Side-chain changes in a nanobody against a DUF3572 domain-containing protein

A surface of small alanines, aliphatic side chains and scattered charges poses a chemical problem: a binder must cover the nonpolar parts without burying polar groups unpaired. Helices and an adjoining loop formed such a site on the target, a DUF3572 domain-containing protein from Alphaproteobacteria. All structures were predicted, and all effects were computed at their interfaces rather than measured.

Target sequence: MKAEEAETIAIRALAFIASDPEALNGFLRMTGIAPETLAPRAGDPEILGGVLDFLLGNESRLLAFSESEGLDPRLPAAARRALPGADIGDEWSGA

Starting nanobody: EVQLVESGGGVVQPGGSLRLSCVASRITSRPLIVAWYRQTPGNQRDWLATIIGDSVTFYADSVKGRFTVSRDNAKNTVYLQMNSLRPEDTALYYCRDQVRDYWGQGTLVTVSS

The two are predicted to dock like this:
Amino acid sequence: MKAEEAETIAIRALAFIASDPEALNGFLRMTGIAPETLAPRAGDPEILGGVLDFLLGNESRLLAFSESEGLDPRLPAAARRALPGADIGDEWSGA
Amino acid sequence: EVQLVESGGGVVQPGGSLRLSCVASRITSRPLIVAWYRQTPGNQRDWLATIIGDSVTFYADSVKGRFTVSRDNAKNTVYLQMNSLRPEDTALYYCRDQVRDYWGQGTLVTVSS
Repeated sequence: MKAEEAETIAIRALAFIASDPEALNGFLRMTGIAPETLAPRAGDPEILGGVLDFLLGNESRLLAFSESEGLDPRLPAAARRALPGADIGDEWSGA
Repeated sequence: EVQLVESGGGVVQPGGSLRLSCVASRITSRPLIVAWYRQTPGNQRDWLATIIGDSVTFYADSVKGRFTVSRDNAKNTVYLQMNSLRPEDTALYYCRDQVRDYWGQGTLVTVSS
């Protein structure tokens, strides 16, 4: 999956979450992001990665998002892997 | 690649309204997160509003209730509707692709009696 496609999926996920107050609050609590700083940072790779992580951590929400967007429910996970910081536990010293 | 062009700026009296346009010139990769900024002489650019996807919008407190961001996907255009304009709204207004950090060249808005 190309980075542009992954960014698009992550942005659509952000819009889906932000349109639902309960989901938005859950995301803000999970990430610790102040509500007033989310919008000017919305395109940051860390924000987009965090949105997909939040989505992938809840199967019901993942399926609802995928149905709403007409997407294969496996694409959000593929998009997460294509974004920077996907697997922070495997840091490469030569990278 | 995305190119952004702002238009719709001009001179307007206090209390007036103006609608700015931000046109993206690429048909296959429209910017999905578009922000509006403005810059006054001697100051840094101030964030005003962001639209995420088709309709999810956020506003700075200074413009909330007076400015509205909307999008027309068929035209690859994002609008900034500015109502109840005041002299302090005089600025150069920019749109920005917030993901790729592309900026338009700006459109000047002057609010004076």

Numbering ran sequentially along each chain, without an antibody scheme. Each design changed the template, the best nanobody found so far.

The first design changed Ile33 to Thr, Thr50 to Phe and Val99 to Glu, and was expected to reduce affinity greatly. Ile33 had rested on target Ile11 and Ala42, and Thr50 on target Ala39. No reliable complex emerged, so lost nonpolar contact, crowding by the ring and repulsion from target Glu7 remained only possibilities.

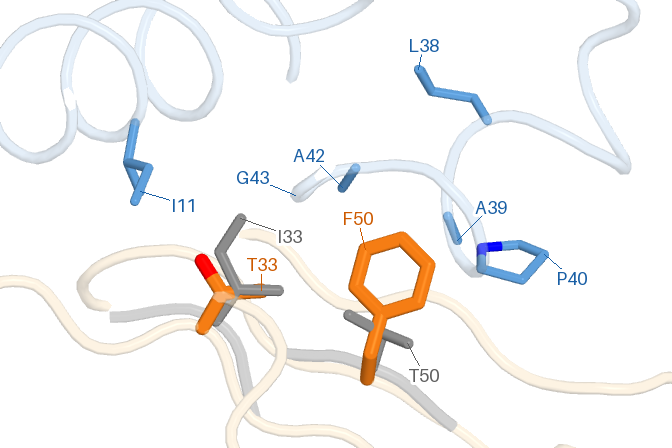
Thr50 to Phe and Ile33 to Thr are overlaid on the template's pose, with old side chains gray, new ones orange and target residues, including Ile11, Ala39 and Ala42, blue. Here and below, any dashes link polar atoms that lie close in one sampled model; only those that persist from model to model count as bonds in the text.

Changing Val56 to Thr and Gln98 to Tyr was also expected to reduce affinity sharply. Val56 had touched target Ala15, while Gln98 had hydrogen-bonded to the backbone of target Ala39. The binding mode became uncertain; threonine may have been too polar, or tyrosine too bulky beside the loop.

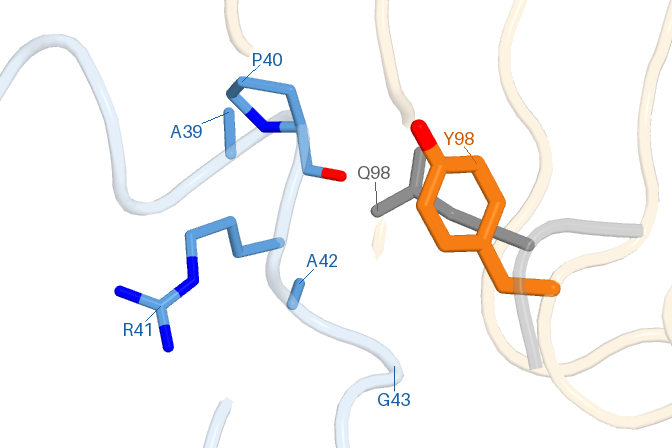
Gln98 to Tyr is overlaid on the template's pose beside target Ala39 and Pro40.

With Pro31 to Val and Ser55 to Arg, the expected affinity was enhanced, and this design became the template. Neither position made a lasting contact with the target before or after, so the contacts did not explain the gain.

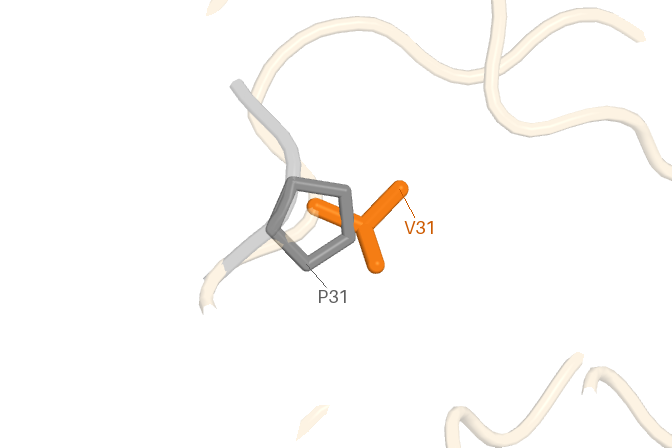
Pro31 to Val is shown with no target residue near enough to draw.

Leu32 to Tyr with Phe58 to Tyr brought a large reduction in expected affinity. Leu32 had lain against target Thr8 and Ile11, and Phe58 against target Ala39. Hydroxyl groups may have suited these largely nonpolar contacts poorly, although the design could not be placed reliably.

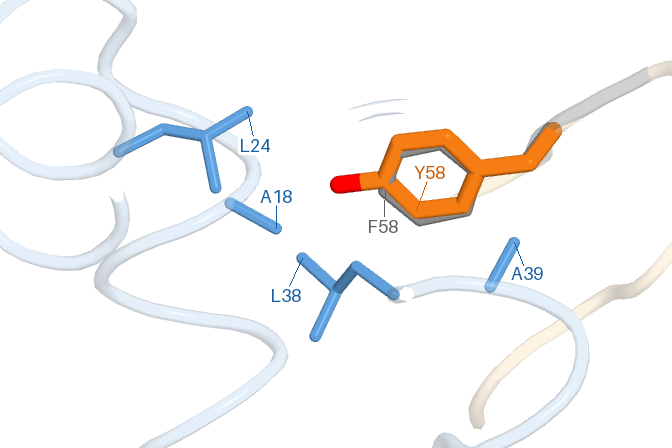
Phe58 to Tyr is superimposed on the template's pose near target Ala18 and Ala39.

A design carrying Ile33 to Val and Gln98 to Met was expected to reduce affinity substantially. Valine shortened the side chain facing target Ile11 and Ala42, and methionine lacked the amide that had bonded to the backbone of target Ala39 and Ala42. The new contacts were unresolved, and neither change could be singled out.

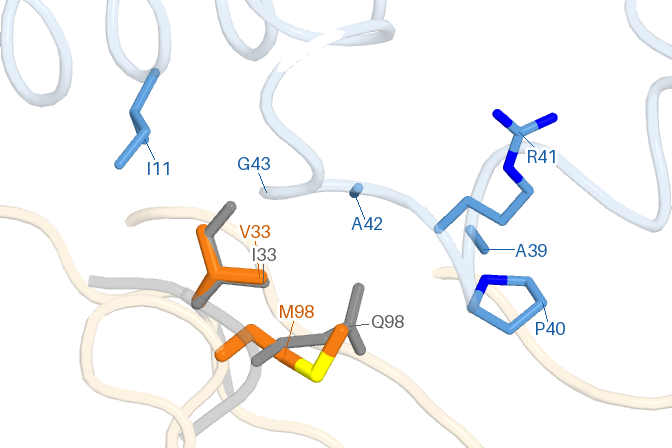
Gln98 to Met and Ile33 to Val are overlaid on the template's pose near target Ile11, Ala39 and Ala42.

Expected affinity fell steeply with Phe58 to Leu and Arg100 to Gln. Leucine still reached target Ala39, but neutral glutamine gave up the salt bridge to target Glu7 without a steady replacement. The lost charge, the smaller surface at position 58, or both could have been responsible.

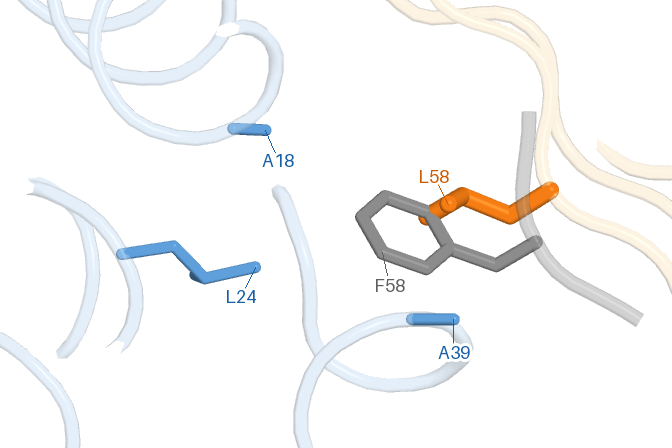
Phe58 to Leu is shown with target Ala18, Leu24 and Ala39.

Pairing Ile33 to Val with Phe58 to Tyr was expected to reduce affinity greatly. Val33 kept target Ile11 but lost target Ala42, while Tyr58 stayed on target Ala39. Elsewhere, binder Leu32 left target Thr8 and binder Val56 reached target Ala18, suggesting that even these conservative changes shifted the fit.

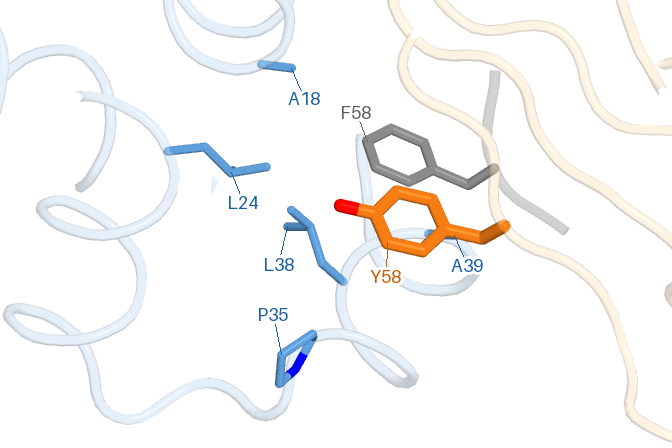
Phe58 to Tyr appears beside target Ala18, Pro35 and Ala39.

Phe58 to Val and Arg96 to Tyr together left the expected affinity much reduced. Valine may have been too short to cover target Ala39, whereas Arg96 had only grazed target Pro40. No dependable structure was available to check this reading.

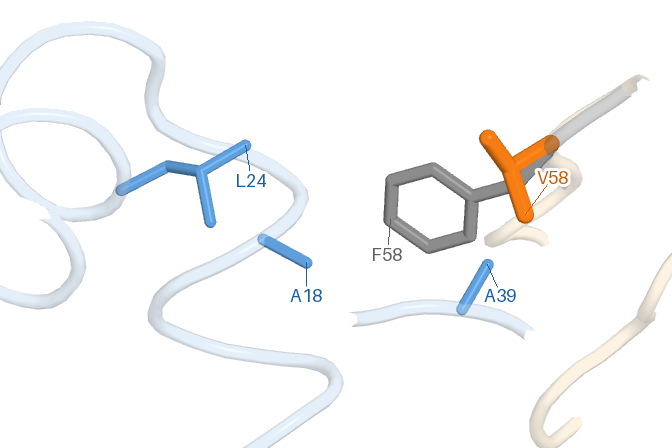
Phe58 to Val is laid onto the template's pose near target Ala18 and Ala39.

A large reduction in affinity was likewise expected from Leu32 to Ile and Val99 to Thr. Leu32 had covered target Thr8 and Ile11, and Val99 had brushed the latter. The complex was poorly defined, leaving altered branching and added polarity as tentative causes.

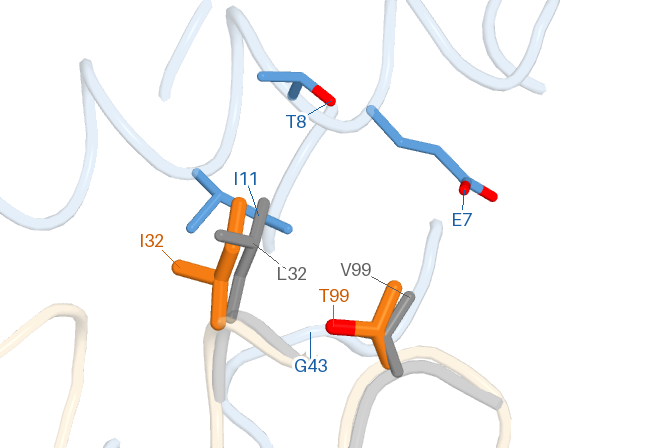
Leu32 to Ile and Val99 to Thr appear with target Glu7, Thr8, Ile11 and Gly43.

The combination of Leu32 to Ile, Val56 to Ala and Gln98 to Val was expected to reduce affinity severely. The original side chains had met target Ile11, Ala15 and Pro40, respectively. Reshaping or shortening them all probably loosened the packing, but no trustworthy arrangement was found.

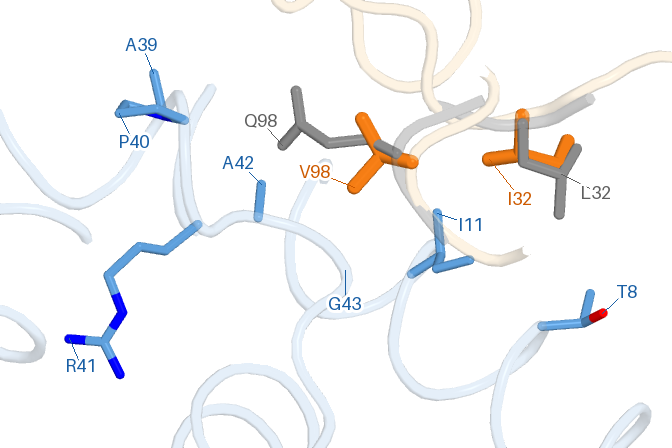
Gln98 to Val and Leu32 to Ile are overlaid on the template's pose near target Thr8, Ile11 and Pro40.

Changing Ile52 to Phe and Arg100 to Asn greatly reduced the expected affinity. Ile52 had fitted against target Leu14 and Ala15, where a ring may have lacked room, and asparagine could not form a salt bridge with target Glu7. The resulting geometry was uncertain.

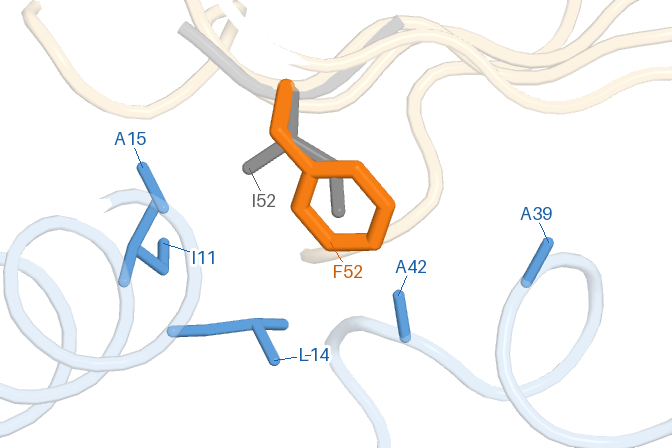
Ile52 to Phe is superimposed on the template's pose beside target Leu14 and Ala15.

Leu32 to Ile with Phe58 to Leu was expected to reduce affinity sharply. The side chains that had faced target Ile11 and Ala39 stayed nonpolar, yet no convincing binding mode remained. This suggested that shape mattered as well as hydrophobicity.

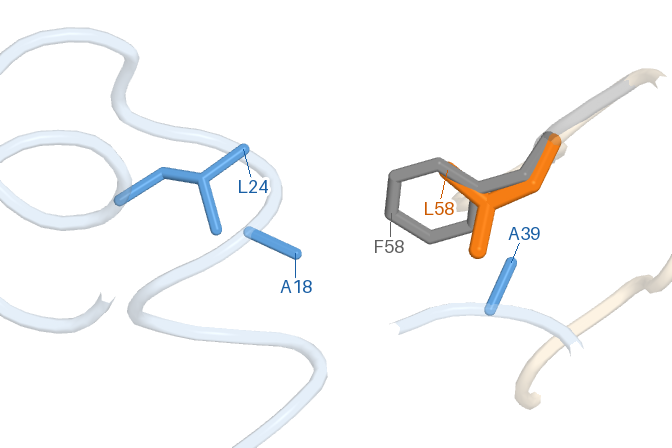
Phe58 to Leu is laid onto the template's pose near target Ala18 and Ala39.

For Ile52 to Val, Phe58 to Tyr and Arg96 to Phe, the expected reduction in affinity was again large. Valine offered less surface to target Leu14 and Ala15, tyrosine added a hydroxyl, and a charge near target Pro40 disappeared. Any of these could have contributed, and the new contacts were not established.

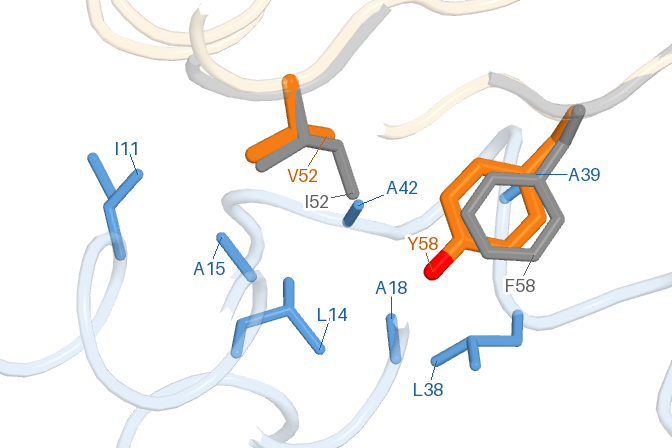
Ile52 to Val and Phe58 to Tyr are overlaid on the template's pose near target Leu14, Ala15 and Ala39.

The design with Gly53 to Leu, Arg55 to Ser and Gln98 to Glu was expected to enhance affinity and became the template. Where glycine had made no steady contact, Leu53 lay against target Ile11 and Arg12; position 55 remained unengaged. Glu98 stayed on target Pro40 but lost the backbone hydrogen bonds, consistent with a carboxylate's inability to donate them, and binder Ile52 lost target Ala15. The new leucine packing plausibly outweighed these losses, although it was not tested alone.

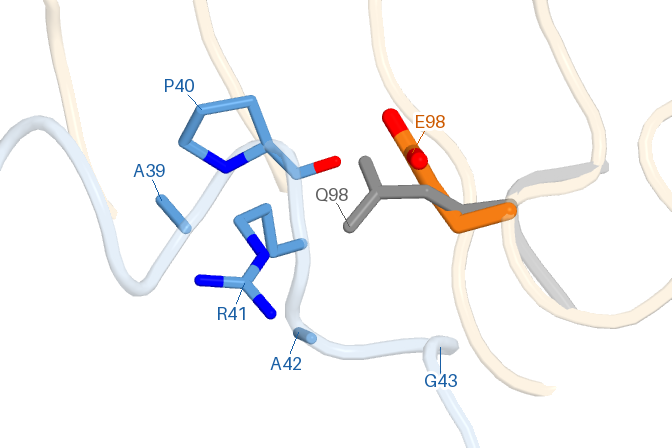
Gln98 to Glu is shown beside target Ala39, Pro40 and Ala42.

Ile33 to Thr, Ile52 to Asn and Phe58 to His were together expected to reduce affinity greatly. The replaced residues had covered target Ile11, Leu14, Ala18, Ala39 and Ala42. Polar groups probably paid to shed water against this nonpolar surface, though their placement was uncertain.

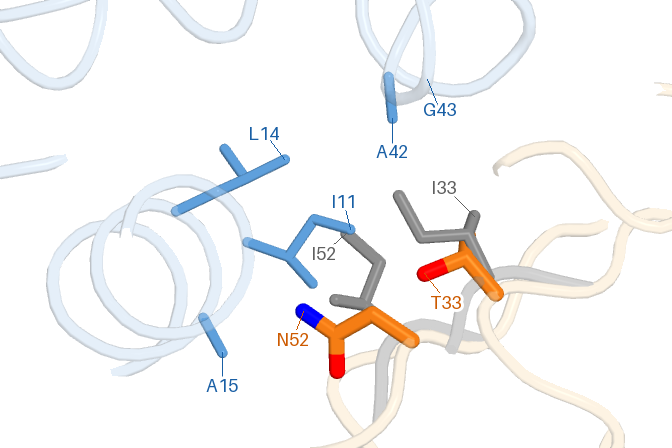
Ile52 to Asn and Ile33 to Thr are overlaid on the template's pose near target Ile11, Leu14 and Ala42.

With Leu32 to Phe and Val99 to Ile, expected affinity was strongly reduced. Phe32 retained target Thr8 and Ile11, Ile99 pressed on target Ile11 and Gly43 where valine had only skimmed them, and binder Ile52 regained target Ala15. These fuller contacts did not account for the loss.

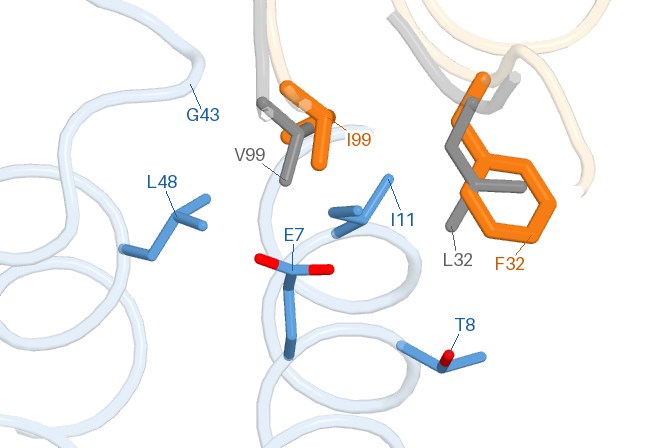
Val99 to Ile and Leu32 to Phe appear with target Thr8, Ile11 and Gly43.

Leu32 to Ile and Thr50 to Asn were expected to reduce affinity substantially. Ile32 still met target Thr8 and Ile11, and Asn50 turned a glancing contact into a hydrogen bond with the backbone of target Ala39. The contacts offered no explanation, but every design containing Ile32 had fared poorly, hinting that its branching was unsuitable.

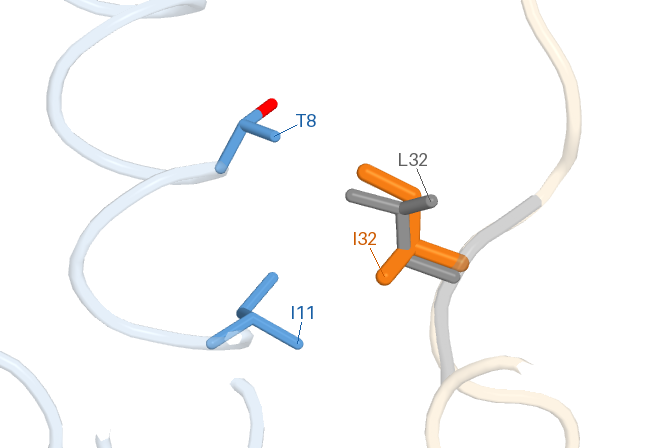
Leu32 to Ile is shown against target Thr8 and Ile11.

Changing Val34 to Tyr and Ser55 to Arg was expected to enhance affinity, and both changes were kept. Unlike serine, Arg55 formed a salt bridge with target Glu69, despite lying near the positive target Arg12. Position 34 made no steady contact before or after, but binder Trp47 gained target Glu36 and binder Val56 gained target Ala18. The charge pair, an indirect effect of tyrosine, or both may have helped.

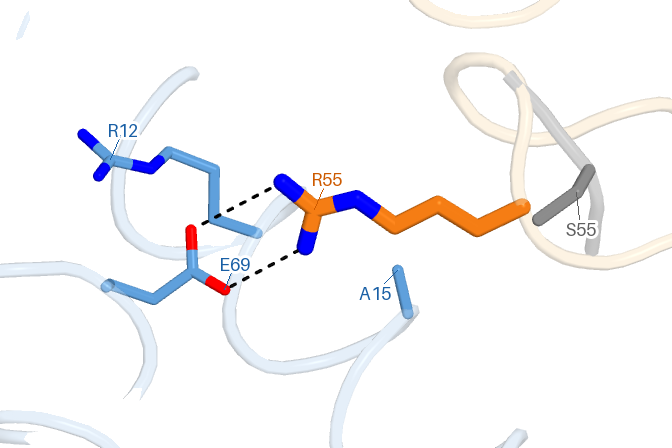
Ser55 to Arg appears with target Arg12, Ala15 and Glu69.

This design was the best overall, with greatly enhanced expected affinity relative to the start. It carried Pro31 to Val, Val34 to Tyr, Gly53 to Leu, Ser55 to Arg and Gln98 to Glu, and its interface was predicted with confidence.

Final nanobody: EVQLVESGGGVVQPGGSLRLSCVASRITSRVLIYAWYRQTPGNQRDWLATIILDRVTFYADSVKGRFTVSRDNAKNTVYLQMNSLRPEDTALYYCRDEVRDYWGQGTLVTVSS

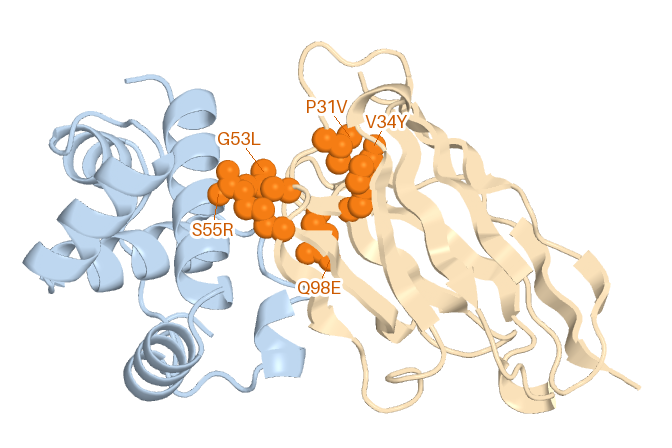
The whole final complex shows the target in pale blue, the binder in pale orange and the side chains that differ from the start as orange spheres.

Overall, the predictions favored a closely fitted nonpolar face. Binder Leu32, Ile33 and Leu53 gathered around target Ile11, while binder Ile52 and Val56 covered target Leu14, Ala15 and Ala18. The binder's aromatic Trp47 and Phe58 met target Ala39. Among charged residues, binder Arg55 paired with target Glu69, binder Arg96 hydrogen-bonded to the backbone of target Pro40, and binder Glu98 rested on that proline. Binder Asp61 remained near target Glu36, a possible repulsion left untested.

The predictions disfavored designs that resized, rebranched or added polarity to binder positions 32, 33, 52, 56 and 58, or gave position 98 tyrosine, methionine or valine instead of glutamine or glutamate. Designs replacing binder Thr50, Arg96, Val99 or Arg100 also fared poorly, although Arg100's early salt bridges were not among the final contacts. Because changes always came in groups, these individual preferences remained inferences. Taken together, the predictions favored preserving the nonpolar core and extending it with an aliphatic side chain at binder position 53 and a positive one at 55.